# Designing a minibinder against ribosomal protein uL24

The target was large ribosomal subunit protein uL24 from Candidatus Marsarchaeota: MVLSAKPSKQRKALYNLPWHKAIKLMSAPLSKELRQRFSVKSIPVRVNDSVKIVSGGYKGRSGKVVRVDVKRRLVFIEGITEMSQKGKTKLVGIHVSNIMITKLDLSDKYRRQILERKGVSAEIIQKEIEEAEKAESQSKSTTTQSQSKEQTEIEKEVHG

The starting binder had 84 residues: QMSIYEVMNRMLNNPPESDRFLYVAELDDPEEQVRAIEALYRDLDSEEDRRTVEVFIDQYLRDMFAEDSPEGRRYRRRFRRLMQ

Predicted complex (target, then binder):
């Protein structure tokens, strides 16, 4: 039996959360599809995750997280802004309790290792990566078709 | 001086390094945590990011180990060597 220094001794009764508990409070639930696929209920939100607002004044809005604030438990979502008192457009802070994660970016190996530690098999992770690559290829094809359509219209104007 | 929340915000708002920091938060064993923090520090390219992680390391050691513990002193020496 190893008698360890009690890591929590230094954190008691100071009103400040230890760093790792503060991180855990930044967790948001995964969408139903993601929960079924990964068997994981929630994960700390990070920049570039896609989220949907499920309660509050911005309910129904969705987008990519561009910034987080751990102290206030806020995320800032691309395109969700309001006018500040100084007249500038400013990102709105949305509390993590009001969001749901709809898409995870698994391109980074550490993100994948986090999922593995939560019990997600390497096969499921690899399938998600392959599906994301397939969806990206389909999105590129759609964008290319749209760009080709615009280019064809431009060429038609020039020749016509 | 930066607060620990300002440090955490900077680390979490800096992809792809943010995933390495989140990975540290998933670990339970101090030796695993220390090795992961060391690897993160070695891979940083900017002095600003290194300074941010140095502030985090100081707070990490204070949070996880008693002030005079032998284990805490060993890890503090290990980080000090890394940061030279």
């Amino acid at each position: 039996m190893v008698l360890s220094a009690k890591p929590s001794k230094q954190r008691k009764a100071l009103y400040n959360l230890p760093w790792h508990k503060a991180i855990k409070l930044m967790s948001a639930p995964l969408s139903k599809e993601l929960r079924q696929r990964f068997s994981v209920k929630s994960i700390p939100v990070r920049v570039n995750d896609s989220v949907k607002i499920v309660s509050g004044g911005y309910k129904g809005r969705s987008g990519k997280v561009v910034r987080v604030d751990v102290k206030r438990r806020l995320v800032f979502i691309e395109g969700i802004t309001e006018m500040s008192q100084k007249g500038k457009t400013k990102l709105v802070g949305i509390h993590v309790s009001n969001i749901m994660i709809t898409k995870l970016d698994l391109s980074d190996k550490y993100r994948r290792q986090i999922l593995e530690r939560k019990g997600v098999s390497a096969e499921i992770i690899q399938k998600e990566i392959e599906e994301a690559e397939k969806a990206e290829s389909q999105s590129k094809s759609t964008t290319t078709q749209s760009q080709s359509k615009e280019q064809t219209e431009i060429e038609k104007e020039v020749h016509g | 001086q930066m607060s620990i929340y300002e440090v955490m915000n900077r680390m979490l708002n800096n992809p792809p390094e943010s995933d390495r920091f989140l990975y540290v938060a998933e670990l339970d064993d101090p030796e695993e945590q220390v090795r992961a923090i060391e690897a993160l520090y070695r891979d940083l390219d900017s002095e600003e990011d290194r300074r941010t992680v140095e502030v985090f390391i100081d707070q990490y050691l204070r949070d996880m180990f008693a002030e005079d513990s032998p284990e805490g002193r060993r890890y503090r020496r290990r980080f000090r060597r890394l940061m030279q």

The site included a hydrophobic patch at target Trp19, Ala22 and Ile23, a stretch from Arg67 to Lys71, and a region formed by Arg46, Asp108 and the helix carrying Tyr110 to Lys118. None of these binders was made or assayed, so all structures and binding effects are predictions. Each mutant was built on and compared with the parent sequence, meaning the best design so far.

## Mutant 1: P16N

Binder Pro16, in a loop, only grazed target Asp108. P16N appeared to leave predicted affinity about where it was, and was not kept. Asn16 made no lasting contact, suggesting that this side chain contributed little.

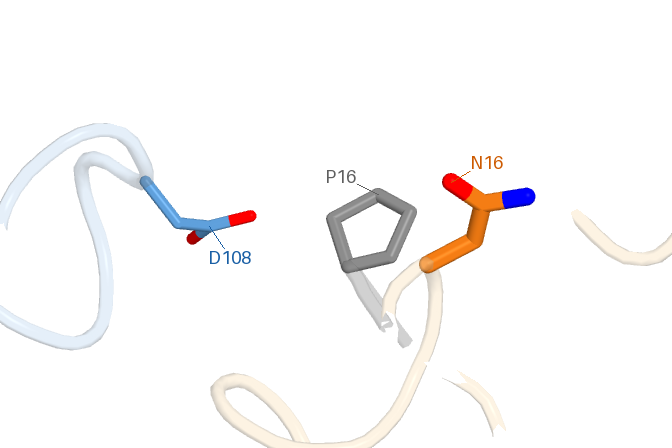
P16N near target Asp108, with the old side chain gray, the new one orange and target residues blue. Throughout, dashed lines are the polar contacts of just the one model drawn; the discussion ignores those that don't recur across predictions.

## Mutant 2: D19W

Binder Asp19, in helix 2, formed a salt bridge with target Arg46 and lay against Arg111 and the like-charged Asp108. Next to the parent sequence, D19W was predicted to bind worse. The tryptophan touched those residues plus target Tyr110 and Ile114, but the added surface probably could not repay the lost salt bridge.

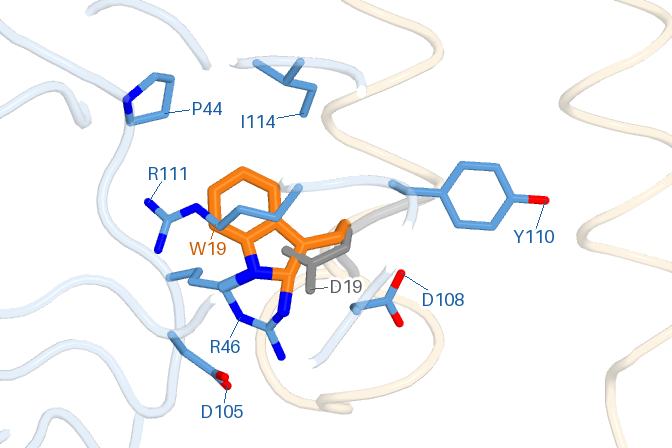
D19W among target Arg46, Asp108, Tyr110, Arg111 and Ile114.

## Mutant 3: F56Y

Binder Phe56, in helix 4, rested against target Trp19. F56Y was predicted to be highly detrimental to binding. Tyr56 still met Trp19, though binder Leu12 lost target Val68. The contacts hardly explain so large a drop; burying a hydroxyl may have been costly.

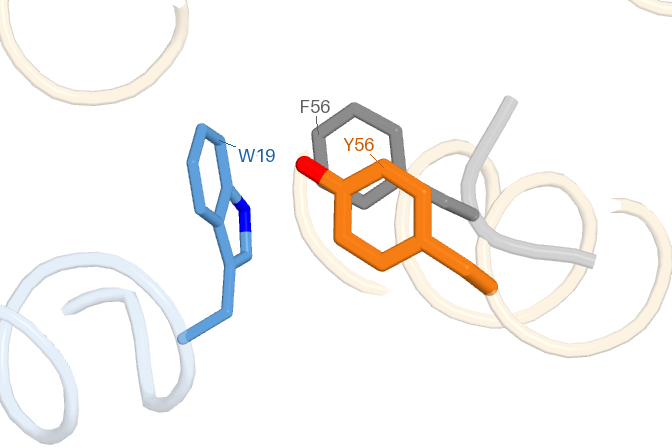
F56Y beside target Trp19.

## Mutant 4: N9R/F21I

Binder Asn9, in helix 1, touched target Asp69 and hydrogen-bonded to the Val70 backbone, while binder Phe21, in helix 2, covered target Trp19 and Ile23. N9R/F21I left predicted affinity far lower. Arg9 still reached Asp69 but lacked the hydrogen bond, and Ile21 only brushed the hydrophobic patch. Either loss could have been responsible.

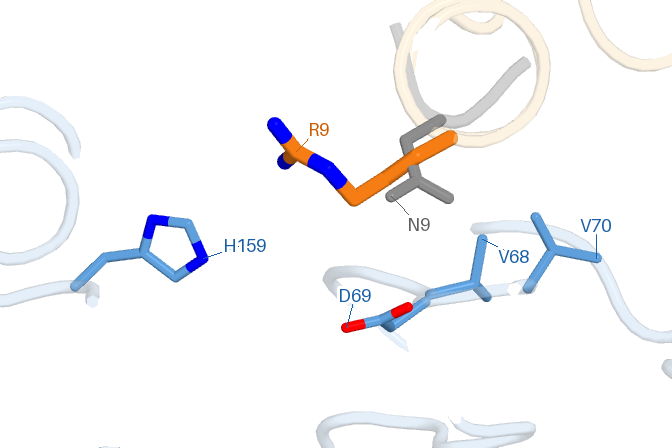
N9R near target Val68, Asp69 and Val70.

## Mutant 5: P15Q/D63K

The binder's loop residue Pro15 lay against target Val47, and its helix 4 residue Asp63 against target Trp19. The P15Q/D63K variant was modelled as binding worse than the parent sequence. Gln15 retained Val47, but Lys63 moved to target Leu17 and Pro18, and binder Phe21 lost target Trp19 and Ile23. Poorer coverage of that patch was a plausible cause, although neither edit was isolated.

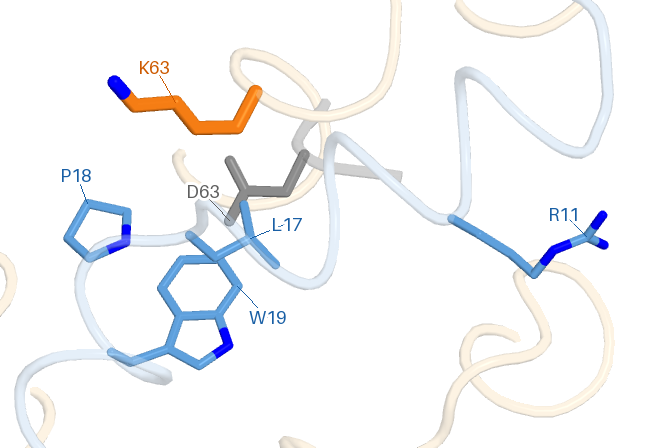
D63K near target Leu17, Pro18 and Trp19.

## Mutant 6: L22V/L27Y

Binder Leu22, in helix 2, contacted target Arg46, and Leu27, in the following loop, contacted target Arg117. The pair of edits was computed to harm binding severely. Val22 switched to target Ile23 and Pro44, while Tyr27 stayed on Arg117. Binder Arg20 lost its hydrogen bond to target Tyr110, and helix 1 lost contacts with target Val68 and Asp69, hinting at a disturbance across the interface.

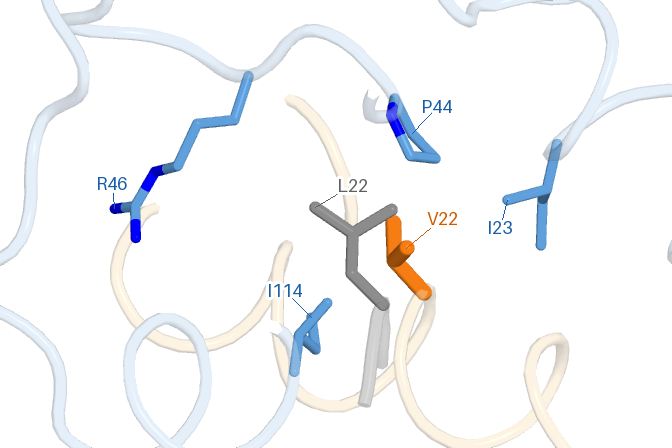
L22V among target Ile23, Pro44, Arg46 and Ile114.

## Mutant 7: R62W

Binder Arg62, in helix 4, had no stable partner on the target. R62W left expected affinity essentially unchanged, so the starting design remained the parent sequence. Trp62 reached target Lys9, apparently too peripheral a contact to matter.

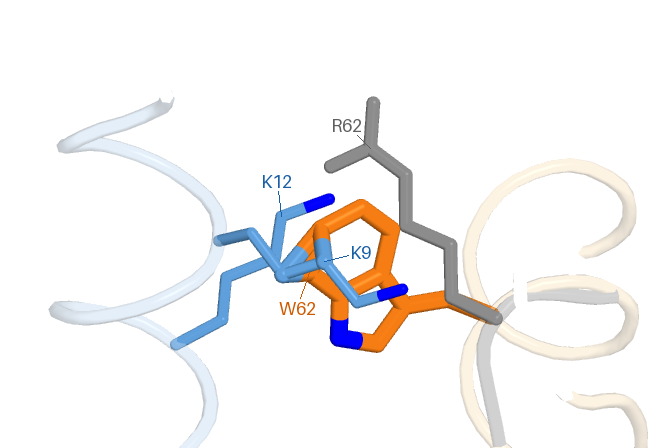
R62W near target Lys9 and Lys12, with the old binder overlaid on the new pose.

## Mutant 8: I4L/P16R

Binder Ile4, in helix 1, made no consistent target contact, and binder Pro16 skimmed target Asp108. I4L/P16R was predicted to bind better and became the parent sequence. Leu4 reached target Trp19, while Arg16 found no regular partner. Binder Tyr5 gained target Ala22, binder Ala25 gained target His20, and binder Asp28 formed a salt bridge with target Lys24, although binder Met8 lost target Ala22 and Val70. Leucine's shape may have suited the tryptophan ring, but neither edit was tried alone.

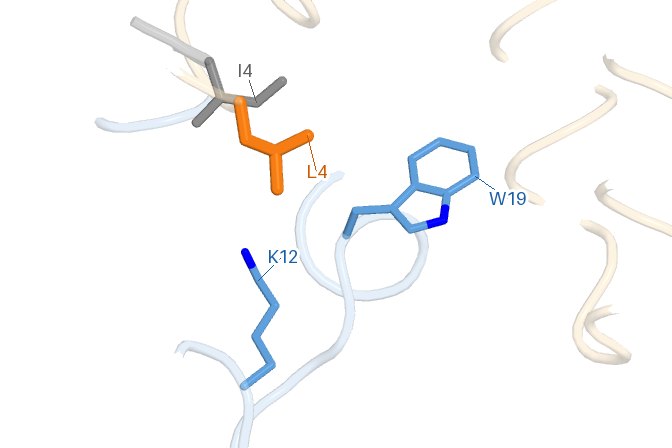
I4L near target Lys12 and Trp19.

## Mutant 9: F21V/E26D

In binder helix 2, Phe21 contacted target Trp19 and Ile23, and Glu26 leaned on target Ile114. F21V/E26D was predicted to be strongly detrimental to binding. Asp26 made a salt bridge and a backbone hydrogen bond with target Arg117, but Val21 scarcely reached the hydrophobic patch. As in mutant 4, a smaller residue 21 may have left a gap, though both cases included a second edit.

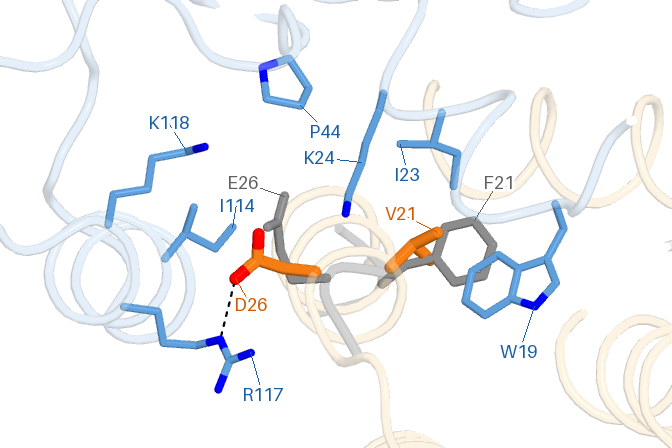
F21V/E26D with target Trp19, Ile23, Ile114 and Arg117.

## Mutant 10: D28N

Binder Asp28, in a loop, formed salt bridges with target Lys21 and Lys24. D28N lowered the computed affinity. Asn28 had only a glancing contact with target Tyr15. Since the two side chains are similar in size, the missing charge was the likely cause.

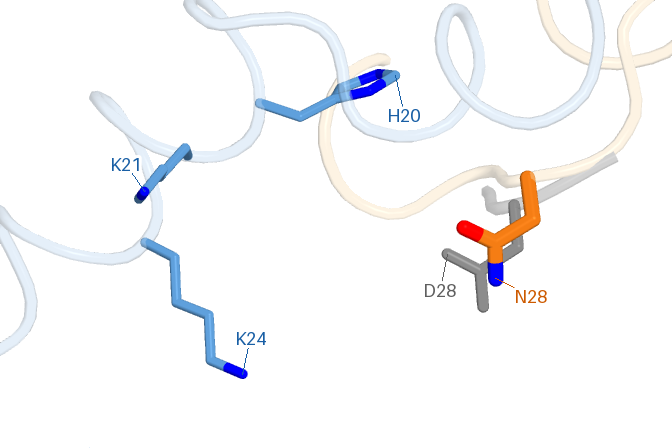
D28N near target His20, Lys21 and Lys24.

## Mutant 11: N9D

Binder Asn9 now hydrogen-bonded to both target Asp69 and the Val70 backbone. Next to the parent sequence, N9D was expected to bind far worse. Asp9 kept the backbone bond but set a negative charge beside Asp69, probably replacing a hydrogen bond with repulsion. Binder Asp28 also lost its salt bridge to target Lys24.

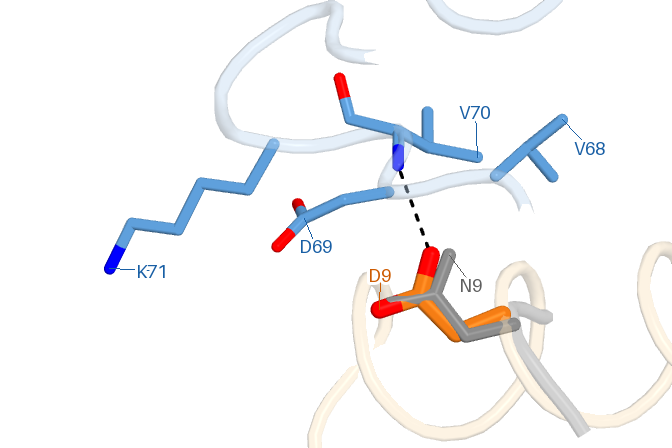
N9D beside target Asp69, Val70 and Lys71.

## Mutant 12: N9S

The same binder Asn9, with its bonds to target Asp69 and Val70, was changed to serine. N9S was predicted to benefit binding and was carried forward. Ser9 kept only the Val70 backbone bond, and the pose shifted. Binder Leu4, Met8 and Leu12 gained target Pro18, Val70 and Met26, respectively, while the losses included binder Phe21's contact with target Trp19. A small, neutral hydrogen-bond donor may have let helix 1 settle better than arginine, aspartate or asparagine did.

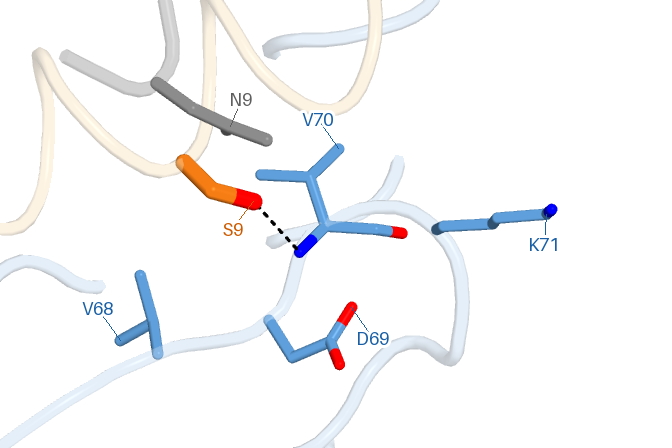
N9S beside target Asp69, Val70 and Lys71.

## Mutant 13: D19S

Binder Asp19 by now formed salt bridges with target Arg46 and Arg111, and touched Asp108 and Tyr110. D19S left modelled affinity lower. Ser19 hydrogen-bonded to Asp108 and still touched Arg46, but both salt bridges were gone. Together with D19W, this suggested that attraction to the arginines outweighed repulsion from Asp108.

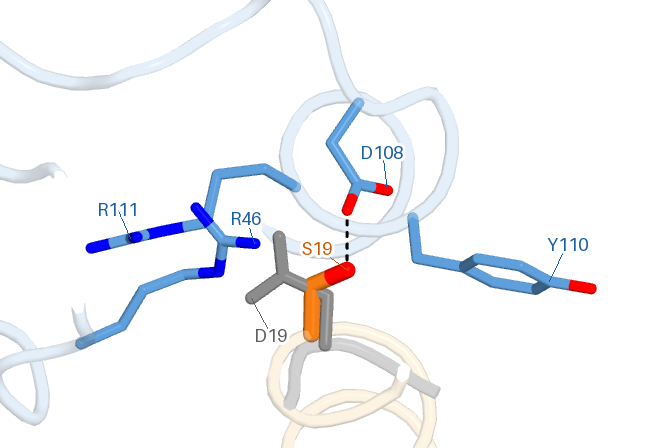
D19S among target Arg46, Asp108, Tyr110 and Arg111.

## Mutant 14: M8V

Binder Met8, in helix 1, lay against target Trp19, Ile23 and Val70. The M8V variant was predicted to bind better than the parent sequence and replaced it. Val8 contacted target Ala22, Ile23 and Val70. Target Trp19 gained a contact from binder Gln33, and its backbone a hydrogen bond with binder Asp63. The compact valine perhaps filled its niche while letting other helices approach.

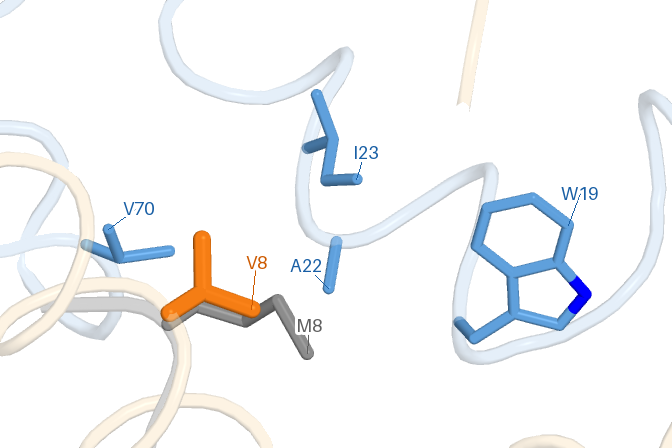
M8V among target Trp19, Ala22, Ile23 and Val70.

## Mutant 15: L12V/N13I

In binder helix 1, Leu12 touched target Met26, Arg46 and Val68 and shared a backbone-to-backbone hydrogen bond with Val47. Its neighbor Asn13 lay against target Arg67 and Val68, hydrogen-bonding to the latter's backbone. L12V/N13I was predicted to be very damaging to binding. The binder could not be placed reliably, so no new contacts could be read. Isoleucine's side chain cannot hydrogen-bond, and adjacent β-branched residues may have strained the helix, but both explanations are conjecture.

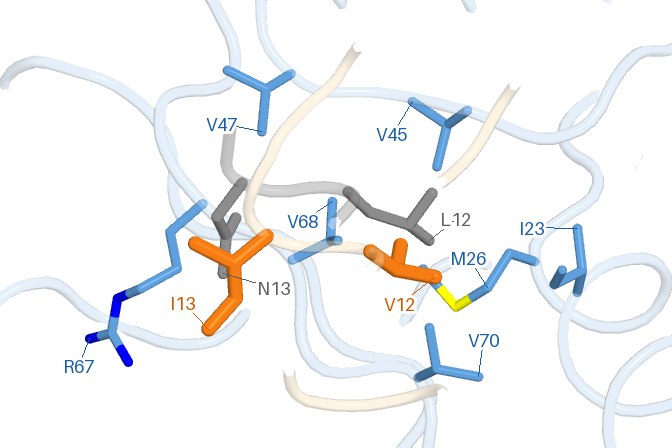
L12V/N13I with target Met26, Val47, Arg67 and Val68.

## The resulting design and the target's preferences

The best design was mutant 14, carrying I4L/M8V/N9S/P16R. It was predicted to bind far better than the start, with a confidently modelled interface.

Its sequence was: QMSLYEVVSRMLNNPRESDRFLYVAELDDPEEQVRAIEALYRDLDSEEDRRTVEVFIDQYLRDMFAEDSPEGRRYRRRFRRLMQ

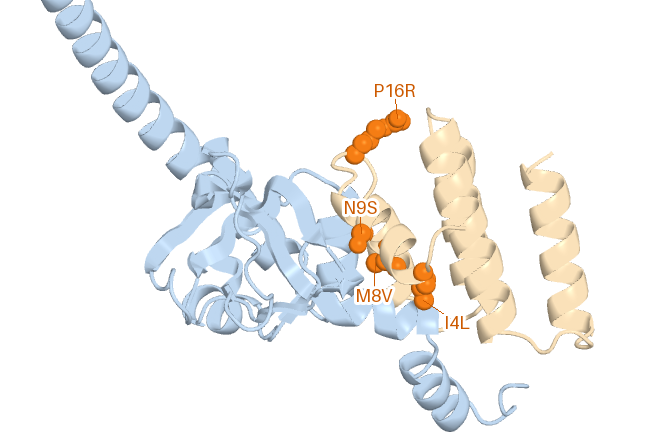
The final complex, with the target pale blue, the binder pale orange and side chains that differ from the start as orange spheres.

The predictions favored hydrophobic coverage of target Trp19, Ala22 and Ile23, supplied by binder Leu4, a compact Val8, and the aromatic Phe21, Phe56 and Tyr60. Along target Val68 to Val70, they favored neutral side chains that hydrogen-bond to the backbone, as binder Ser9 and Asn13 did, with Leu12 seated alongside. They also favored acidic residues at binder position 19, facing target Arg46 and Arg111, and at position 28, although its lysine salt bridges did not persist in the final model. Binder positions 16 and 62 looked tolerant.

On the binder, the predictions argued against a negative charge at 9, loss of the charge at 19 or 28, and tyrosine at 56. On evidence from paired edits only, they also disfavored shrinking Phe21, arginine at 9, P15Q/D63K, L22V/L27Y and β-branched residues at 12 and 13.